Engineer: A phenylalanine on one of the target's helices is surrounded by binder side chains. The target is a nucleotidyltransferase from Bacteroidota, possibly one domain of it: MELVERNRDQLIELCVNHKVGQLYIFGSALTNQFNESSDMDFLVQFGRIDLLEYFDNYMDFKEQLETLFGRSVDLIENQAIKNPIFRRVIDREKQLIYERKSA

The starting binder is a nanobody: QVQLQESGGGLVQAGGSLRLSCAGSGRLDDNYMVAWFRQAPGKEREFVSSILPKYDATVYRDSVKGRFTIARDNAANAVYLQMNSLKPEDTAVYYCAAGDLKRHKKYWGQGTQVTVSS

This is the structural model for those sequences.
């Protein structure tokens, strides 16, 4: 969580530029096992996005998160999770780190 | 690098089915996002469906939801697009695309023609 807070302003900018509605963190970044070599795991809910742009937007957002945090990122889209066991685990463990303030 | 080859296109009557296949020359492992796009003559290319490498995550264009199914077959190193209840509006060249989520590179196939006659 310190890593997220240290980069908060840039994280917000990336989320705005990539049409993110909500961004959550989960996995090892929320535990005492997190270290320099740990991946970061994010759950994303995009807002309104043109489907033609979806593929490129996803890839670019993942890449820019990796640049921002200096490590590999596993980026999972919230609406695409179909495994109910995995859904329950993520929903229990996730922590909201960005939410778009709509009008 | 991965080279992509589409197959399974052809001519079919409305209401019929086709199964498209996207095969990679290299392993399409859990670092790859795979998507299908299509482009009809005189139209802009449009997204059809995608599958992410983990977690059985799939996304569909609204107009094909319930009719098309994207699936990964890791044993065959392929991604399929099962197209049911085909309509003349589905006529297009269908392209497979793969995004290397680790190296941040995209690869495109050559396309396969799907023609749906009324």
């Amino acid at each position: 969580m310190e890593l997220v807070e240290r980069n908060r302003d840039q994280l917000i900018e990336l989320c705005v530029n990539h049409k993110v509605g909500q961004l959550y963190i989960f996995g090892s970044a929320l535990t005492n096992q997190f270290n320099e070599s740990s991946d970061m795991d994010f759950l994303v809910q995009f807002g309104r996005i043109d489907l033609l742009e979806y593929f490129d937007n996803y890839m670019d957002f993942k890449e820019q998160l990796e640049t921002l945090f200096g490590r590999s990122v596993d980026l999972i889209e919230n609406q695409a999770i179909k495994n109910p066991i995995f859904r329950r685990v993520i929903d229990r463990e996730k922590q909201l780190i960005y939410e778009r303030k709509s009008a | 690098q991965v080279q992509l080859q589409e197959s399974g296109g052809g001519l079919v009557q409305a209401g019929g089915s086709l199964r498209l296949s996207c095969a990679g020359s290299g392993r399409l492992d859990d670092n790859y996002m795979v998507a299908w796009f299509r482009q009809a003559p005189g139209k802009e290319r449009e997204f059809v469906s995608s599958i992410l490498p983990k977690y059985d995550a799939t996304v569909y264009r609204d107009s094909v939801k319930g009719r098309f199914t994207i699936a990964r077959d890791n044993a065959a190193n392929a991604v399929y697009l099962q197209m049911n209840s085909l309509k003349p509006e589905d006529t297009a060249v269908y392209y497979c695309a793969a995004g290397d989520l680790k190296r941040h590179k995209k690869y495109w196939g050559q396309g396969t023609q799907v023609t749906v006659s009324s």

Numbering runs sequentially along each chain. What holds them together?

Analyst: Every structure and outcome here is computed, with no experimental support. That phenylalanine, target F55, meets binder M33, A35, F37, A97 and K106. Target Y54 and Y58 extend the aromatic patch. The binder's CDR2 reaches target D74, while its CDR3 reaches target D56, K62, E63 and E66. Each mutant is compared with the baseline, the best design so far.

Engineer: Suppose we replace D with F at binder position 56. What happens to binding?

Analyst: Probably little change. This CDR2 aspartate only grazes target A80 and K82, and phenylalanine only grazes A80, so little seems at stake. The baseline stays.

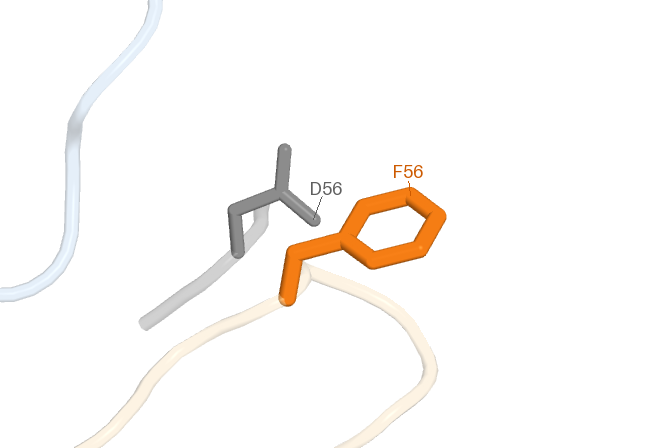
D to F at binder position 56, with no target residue close enough to draw; close-ups show old side chains gray, new ones orange and target residues blue. Throughout, dashed lines are the polar contacts of just the one model drawn; some don't hold up in repeat predictions, and the text doesn't count them.

Engineer: With D to F at position 100 and K to W at 102, is the binder less sticky?

Analyst: Yes, by prediction. In CDR3, D100 brushes target M59 and K102 has no lasting contact. The mutant has no reliable pose. Two bulky rings may disturb the loop, but I cannot blame either alone.

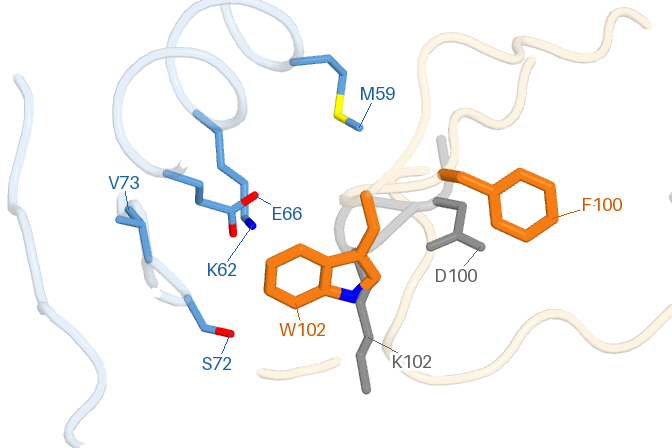
D to F at 100 and K to W at 102, near target M59, K62 and E66.

Engineer: Explain briefly how Y to A at position 55 with D to S at 100 changes binding.

Analyst: It erodes predicted binding, leaving the pose uncertain. Binder Y55 in CDR2 hydrogen-bonds to target D74 and rests against I76 and F86. Alanine lacks both donor and ring, a plausible cost, though the serine may contribute.

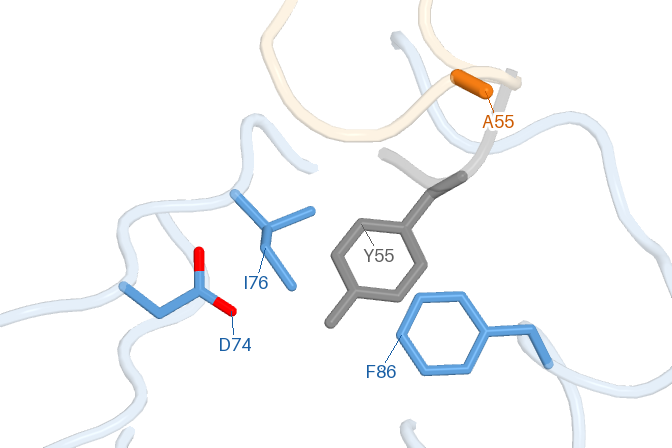
Y to A at 55, laid onto the baseline pose beside target D74, I76 and F86.

Engineer: Should K to M at position 106 be avoided?

Analyst: Yes, predicted binding drops and no convincing pose emerges. This CDR3 lysine lies against target F55 and forms a salt bridge with target D56. Methionine is similarly long but neutral, suggesting that the charge matters.

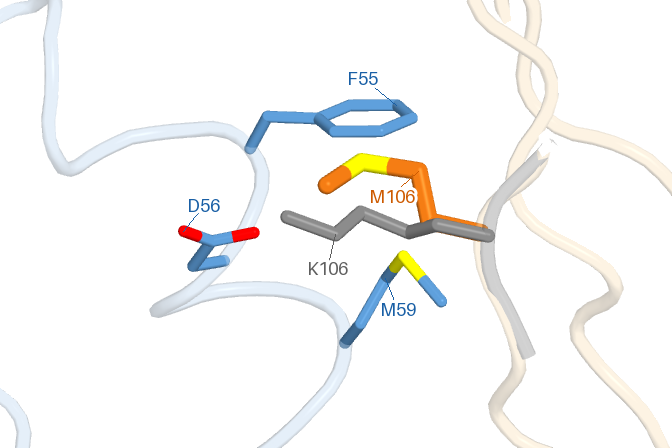
K to M at 106, laid onto the baseline pose beside target F55, D56 and M59.

Engineer: Does D to N at position 56 with K to Y at 106 strengthen, weaken or preserve binding?

Analyst: Weakens, by this estimate, with no dependable pose. Binder D56 is peripheral, while tyrosine cannot reproduce the lysine's salt bridge. I suspect position 106, but the replacements come together.

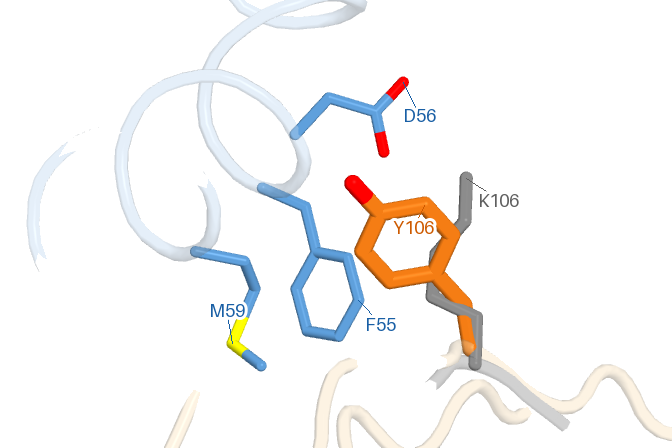
K to Y at 106, near target F55, D56 and M59.

Engineer: Suppose K to F at position 106 comes alone. What happens?

Analyst: Binding probably weakens, and the placement becomes unreliable. A ring could in principle pack against target F55, but it offers target D56 no countercharge.

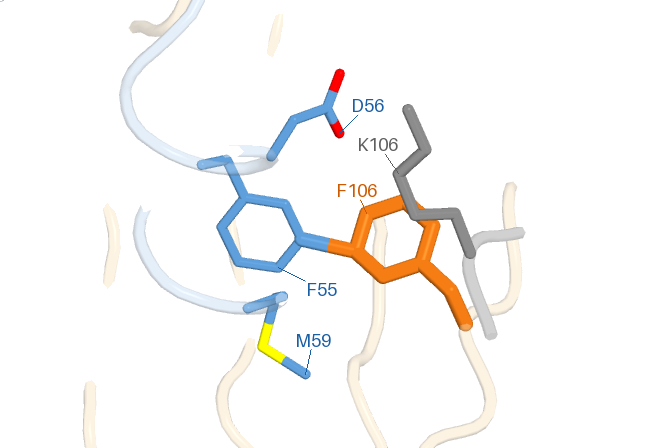
K to F at 106, near target F55, D56 and M59.

Engineer: Does G to T at position 99 make the binder less sticky?

Analyst: Yes, in the prediction, which finds no settled pose. This CDR3 glycine just skims target F55 and M59. A branched side chain may crowd them or restrict the loop's backbone.

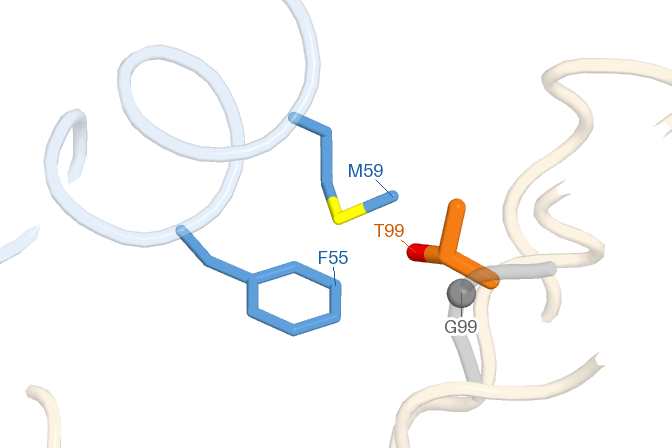
G to T at 99, near target F55 and M59.

Engineer: How does M to R at position 33 with L to N at 101 change binding?

Analyst: It erodes modelled binding. M33 in CDR1 nestles against target Y54, F55 and Y58. L101 in CDR3 contacts target Y58 and K62, with a backbone hydrogen bond to K62. The mutant lacks a trustworthy pose, perhaps because polar groups suit these greasy contacts poorly; either replacement could be responsible.

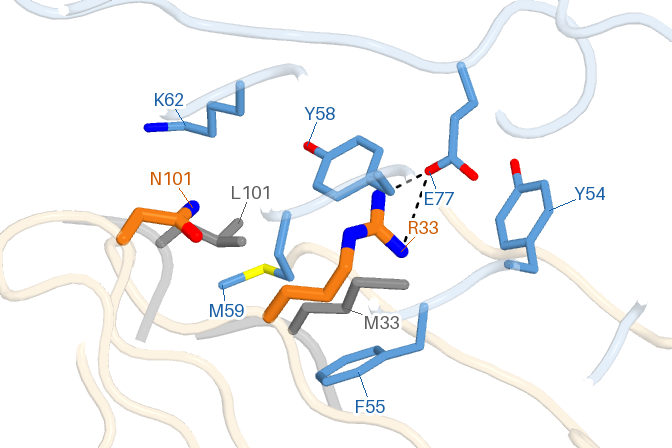
M to R at 33 and L to N at 101, near target Y54, F55, Y58 and K62.

Engineer: Should V to I at position 34 with K to R at 106 be avoided?

Analyst: No, the pair boosts predicted binding and becomes the baseline. Position 34 in CDR1 has no persistent target contact either way. Arginine keeps the salt bridge to target D56, adds one to D60, and packs against M59 instead of F55. Its broad charged group plausibly helps, although the isoleucine may share the credit.

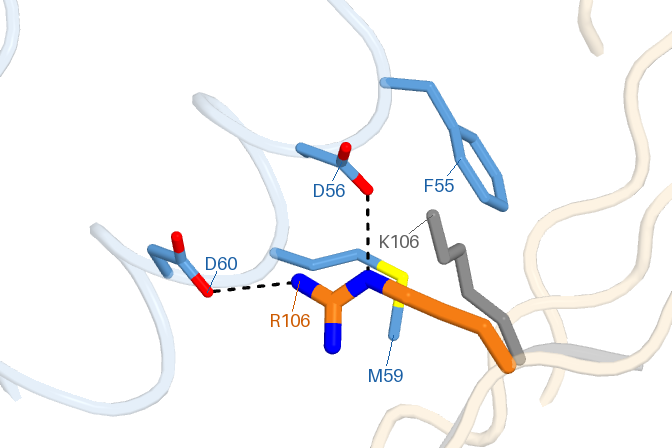
K to R at 106, near target F55, D56, M59 and D60.

Engineer: What is your estimate for L to E at position 101?

Analyst: Weaker binding, by this estimate, without a credible pose. The leucine now lies against target M59 and K62, keeping its backbone hydrogen bond. Glutamate could pair with that lysine, but nonpolar packing appears more valuable here.

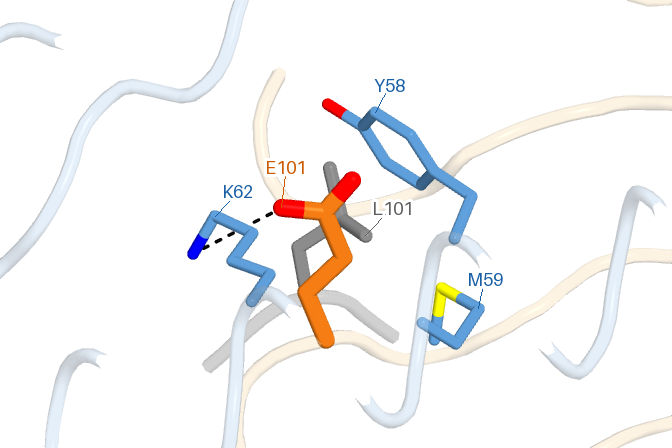
L to E at 101, near target Y58, M59 and K62.

Engineer: Suppose we introduce L to I at position 52. What happens?

Analyst: Binding likely improves greatly, and this becomes the baseline. Both CDR2 side chains contact target Y58. Elsewhere, binder D56 gains a backbone hydrogen bond to target K82, and binder R106 gains packing against target F55. Branching nearer the backbone may seat the binder more snugly.

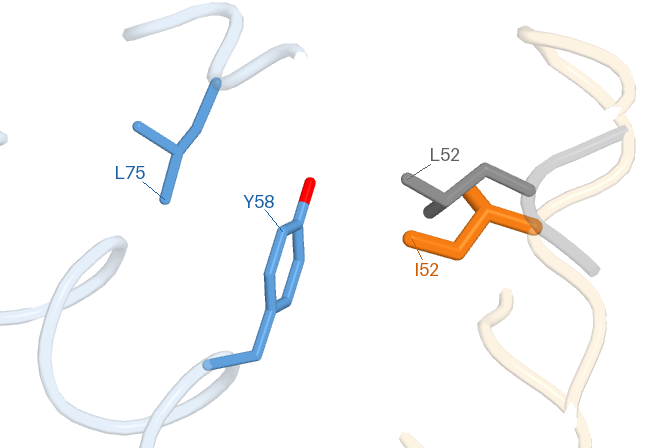
L to I at 52, near target Y58 and L75.

Engineer: With R to H at position 106, is the binder less sticky?

Analyst: Yes, far less by prediction, and the pose is unresolved. The arginine here spans target F55 and M59 and pairs with target D56. Histidine is shorter and mostly neutral, so probably cannot do both jobs.

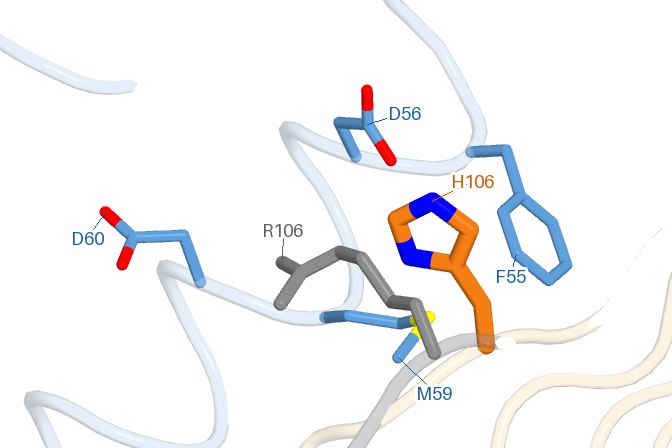
R to H at 106, near target F55, D56, M59 and D60.

Engineer: Explain briefly what K to E at position 105 does.

Analyst: It leaves predicted binding about as is. Either CDR3 side chain only brushes target M59, which may explain why reversing the charge is tolerated. The baseline keeps lysine.

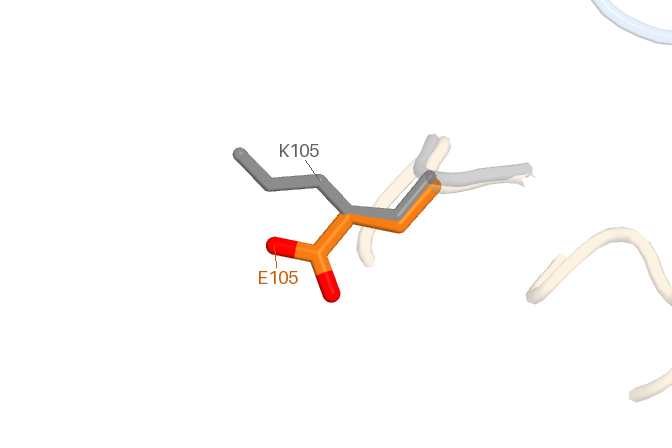
K to E at 105, with no target residue close enough to draw.

Engineer: Should R to N at position 106 be avoided?

Analyst: Yes, predicted binding drops sharply, with no reliable pose. Asparagine can hydrogen-bond, but lacks arginine's reach across target F55 and M59 and its charge for target D56. Polarity alone seems insufficient.

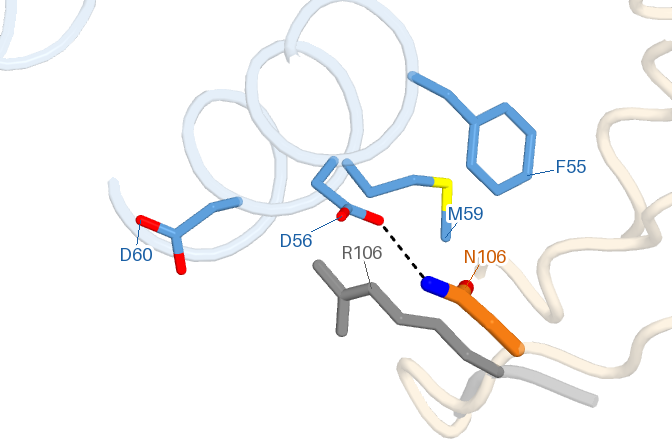
R to N at 106, near target F55, D56, M59 and D60.

Engineer: Does Y to H at position 55 strengthen, weaken or preserve binding?

Analyst: Strengthens, by this estimate, so it becomes the baseline. The tyrosine now hydrogen-bonds to target D74 and touches L75 and I76. Histidine keeps D74 and I76 but loses L75. The smaller ring may fit better, though the contacts alone do not explain the gain.

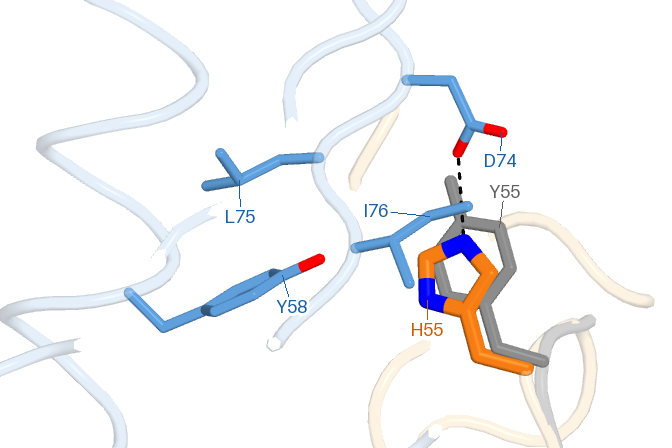
Y to H at 55, near target Y58, D74, L75 and I76.

Engineer: Suppose we make H to K at position 104. What happens?

Analyst: Binding probably weakens greatly. This CDR3 histidine rests on target E63 and hydrogen-bonds to E66. Lysine keeps the E63 contact but loses that bond. Binder R106 gains packing against target D56, yet binder L101 loses its backbone bond to target K62. Beside these acids, geometry apparently outweighs added positive charge.

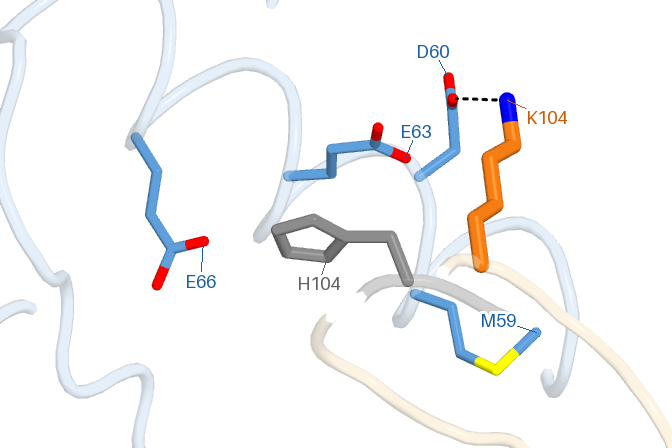
H to K at 104, near target M59, D60, E63 and E66.

Engineer: Does N to D at position 31 make the binder less sticky?

Analyst: No, it is predicted to be about equally sticky. Neither residue at this CDR1 position steadily contacts the target. The baseline keeps asparagine.

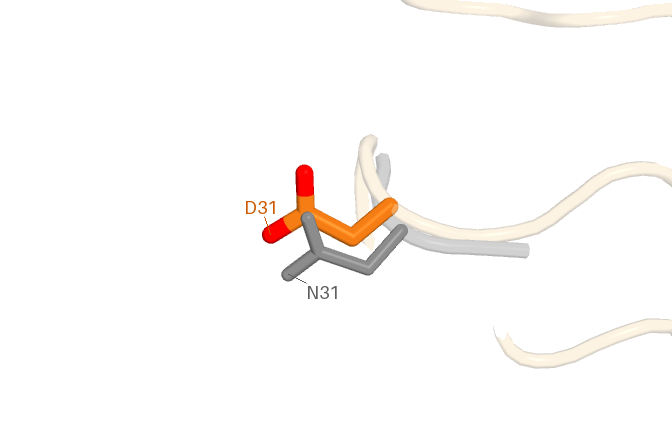
N to D at 31, with no target residue close enough to draw.

Engineer: How does P to L at position 53 change binding?

Analyst: It boosts predicted binding and is carried forward. Neither residue has a lasting target contact, so the contacts give no explanation. Removing proline might let CDR2 adjust around binder K54 and H55.

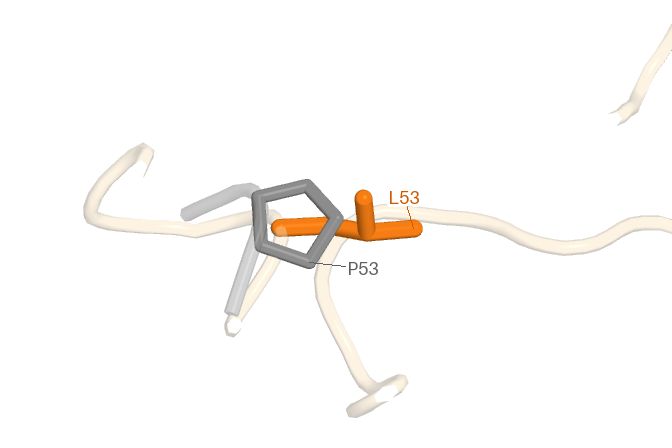
P to L at 53, with no target residue close enough to draw.

Engineer: Which design is best overall?

Analyst: That mutant, with a confidently modelled interface and far better predicted binding than the start. It carries V to I at 34, L to I at 52, P to L at 53, Y to H at 55 and K to R at 106: QVQLQESGGGLVQAGGSLRLSCAGSGRLDDNYMIAWFRQAPGKEREFVSSIILKHDATVYRDSVKGRFTIARDNAANAVYLQMNSLKPEDTAVYYCAAGDLKRHKRYWGQGTQVTVSS

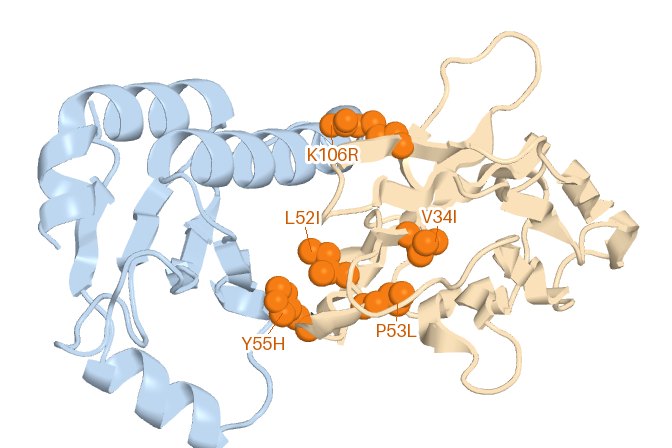
The final complex, with the target pale blue, the binder pale orange and side chains that differ from the start as orange spheres.

Engineer: What does this target want from a binder?

Analyst: The predictions favor nonpolar cover for target Y54, F55 and Y58, supplied by binder M33, A35, F37, F47, I52, V59, A97 and L101. Around it, binder K54 and H55 give target D74 a countercharge and a hydrogen bond, and binder H104 bonds to target E66. Binder position 106 needs a long, positive side chain, with arginine reaching target D56 and D60. Leucine is favored over proline at binder 53, while binder 31, 56 and 105 tolerate the single replacements tried. The predictions argue against neutral residues at binder 106, lysine at 104, glutamate at 101 and threonine in place of glycine at 99.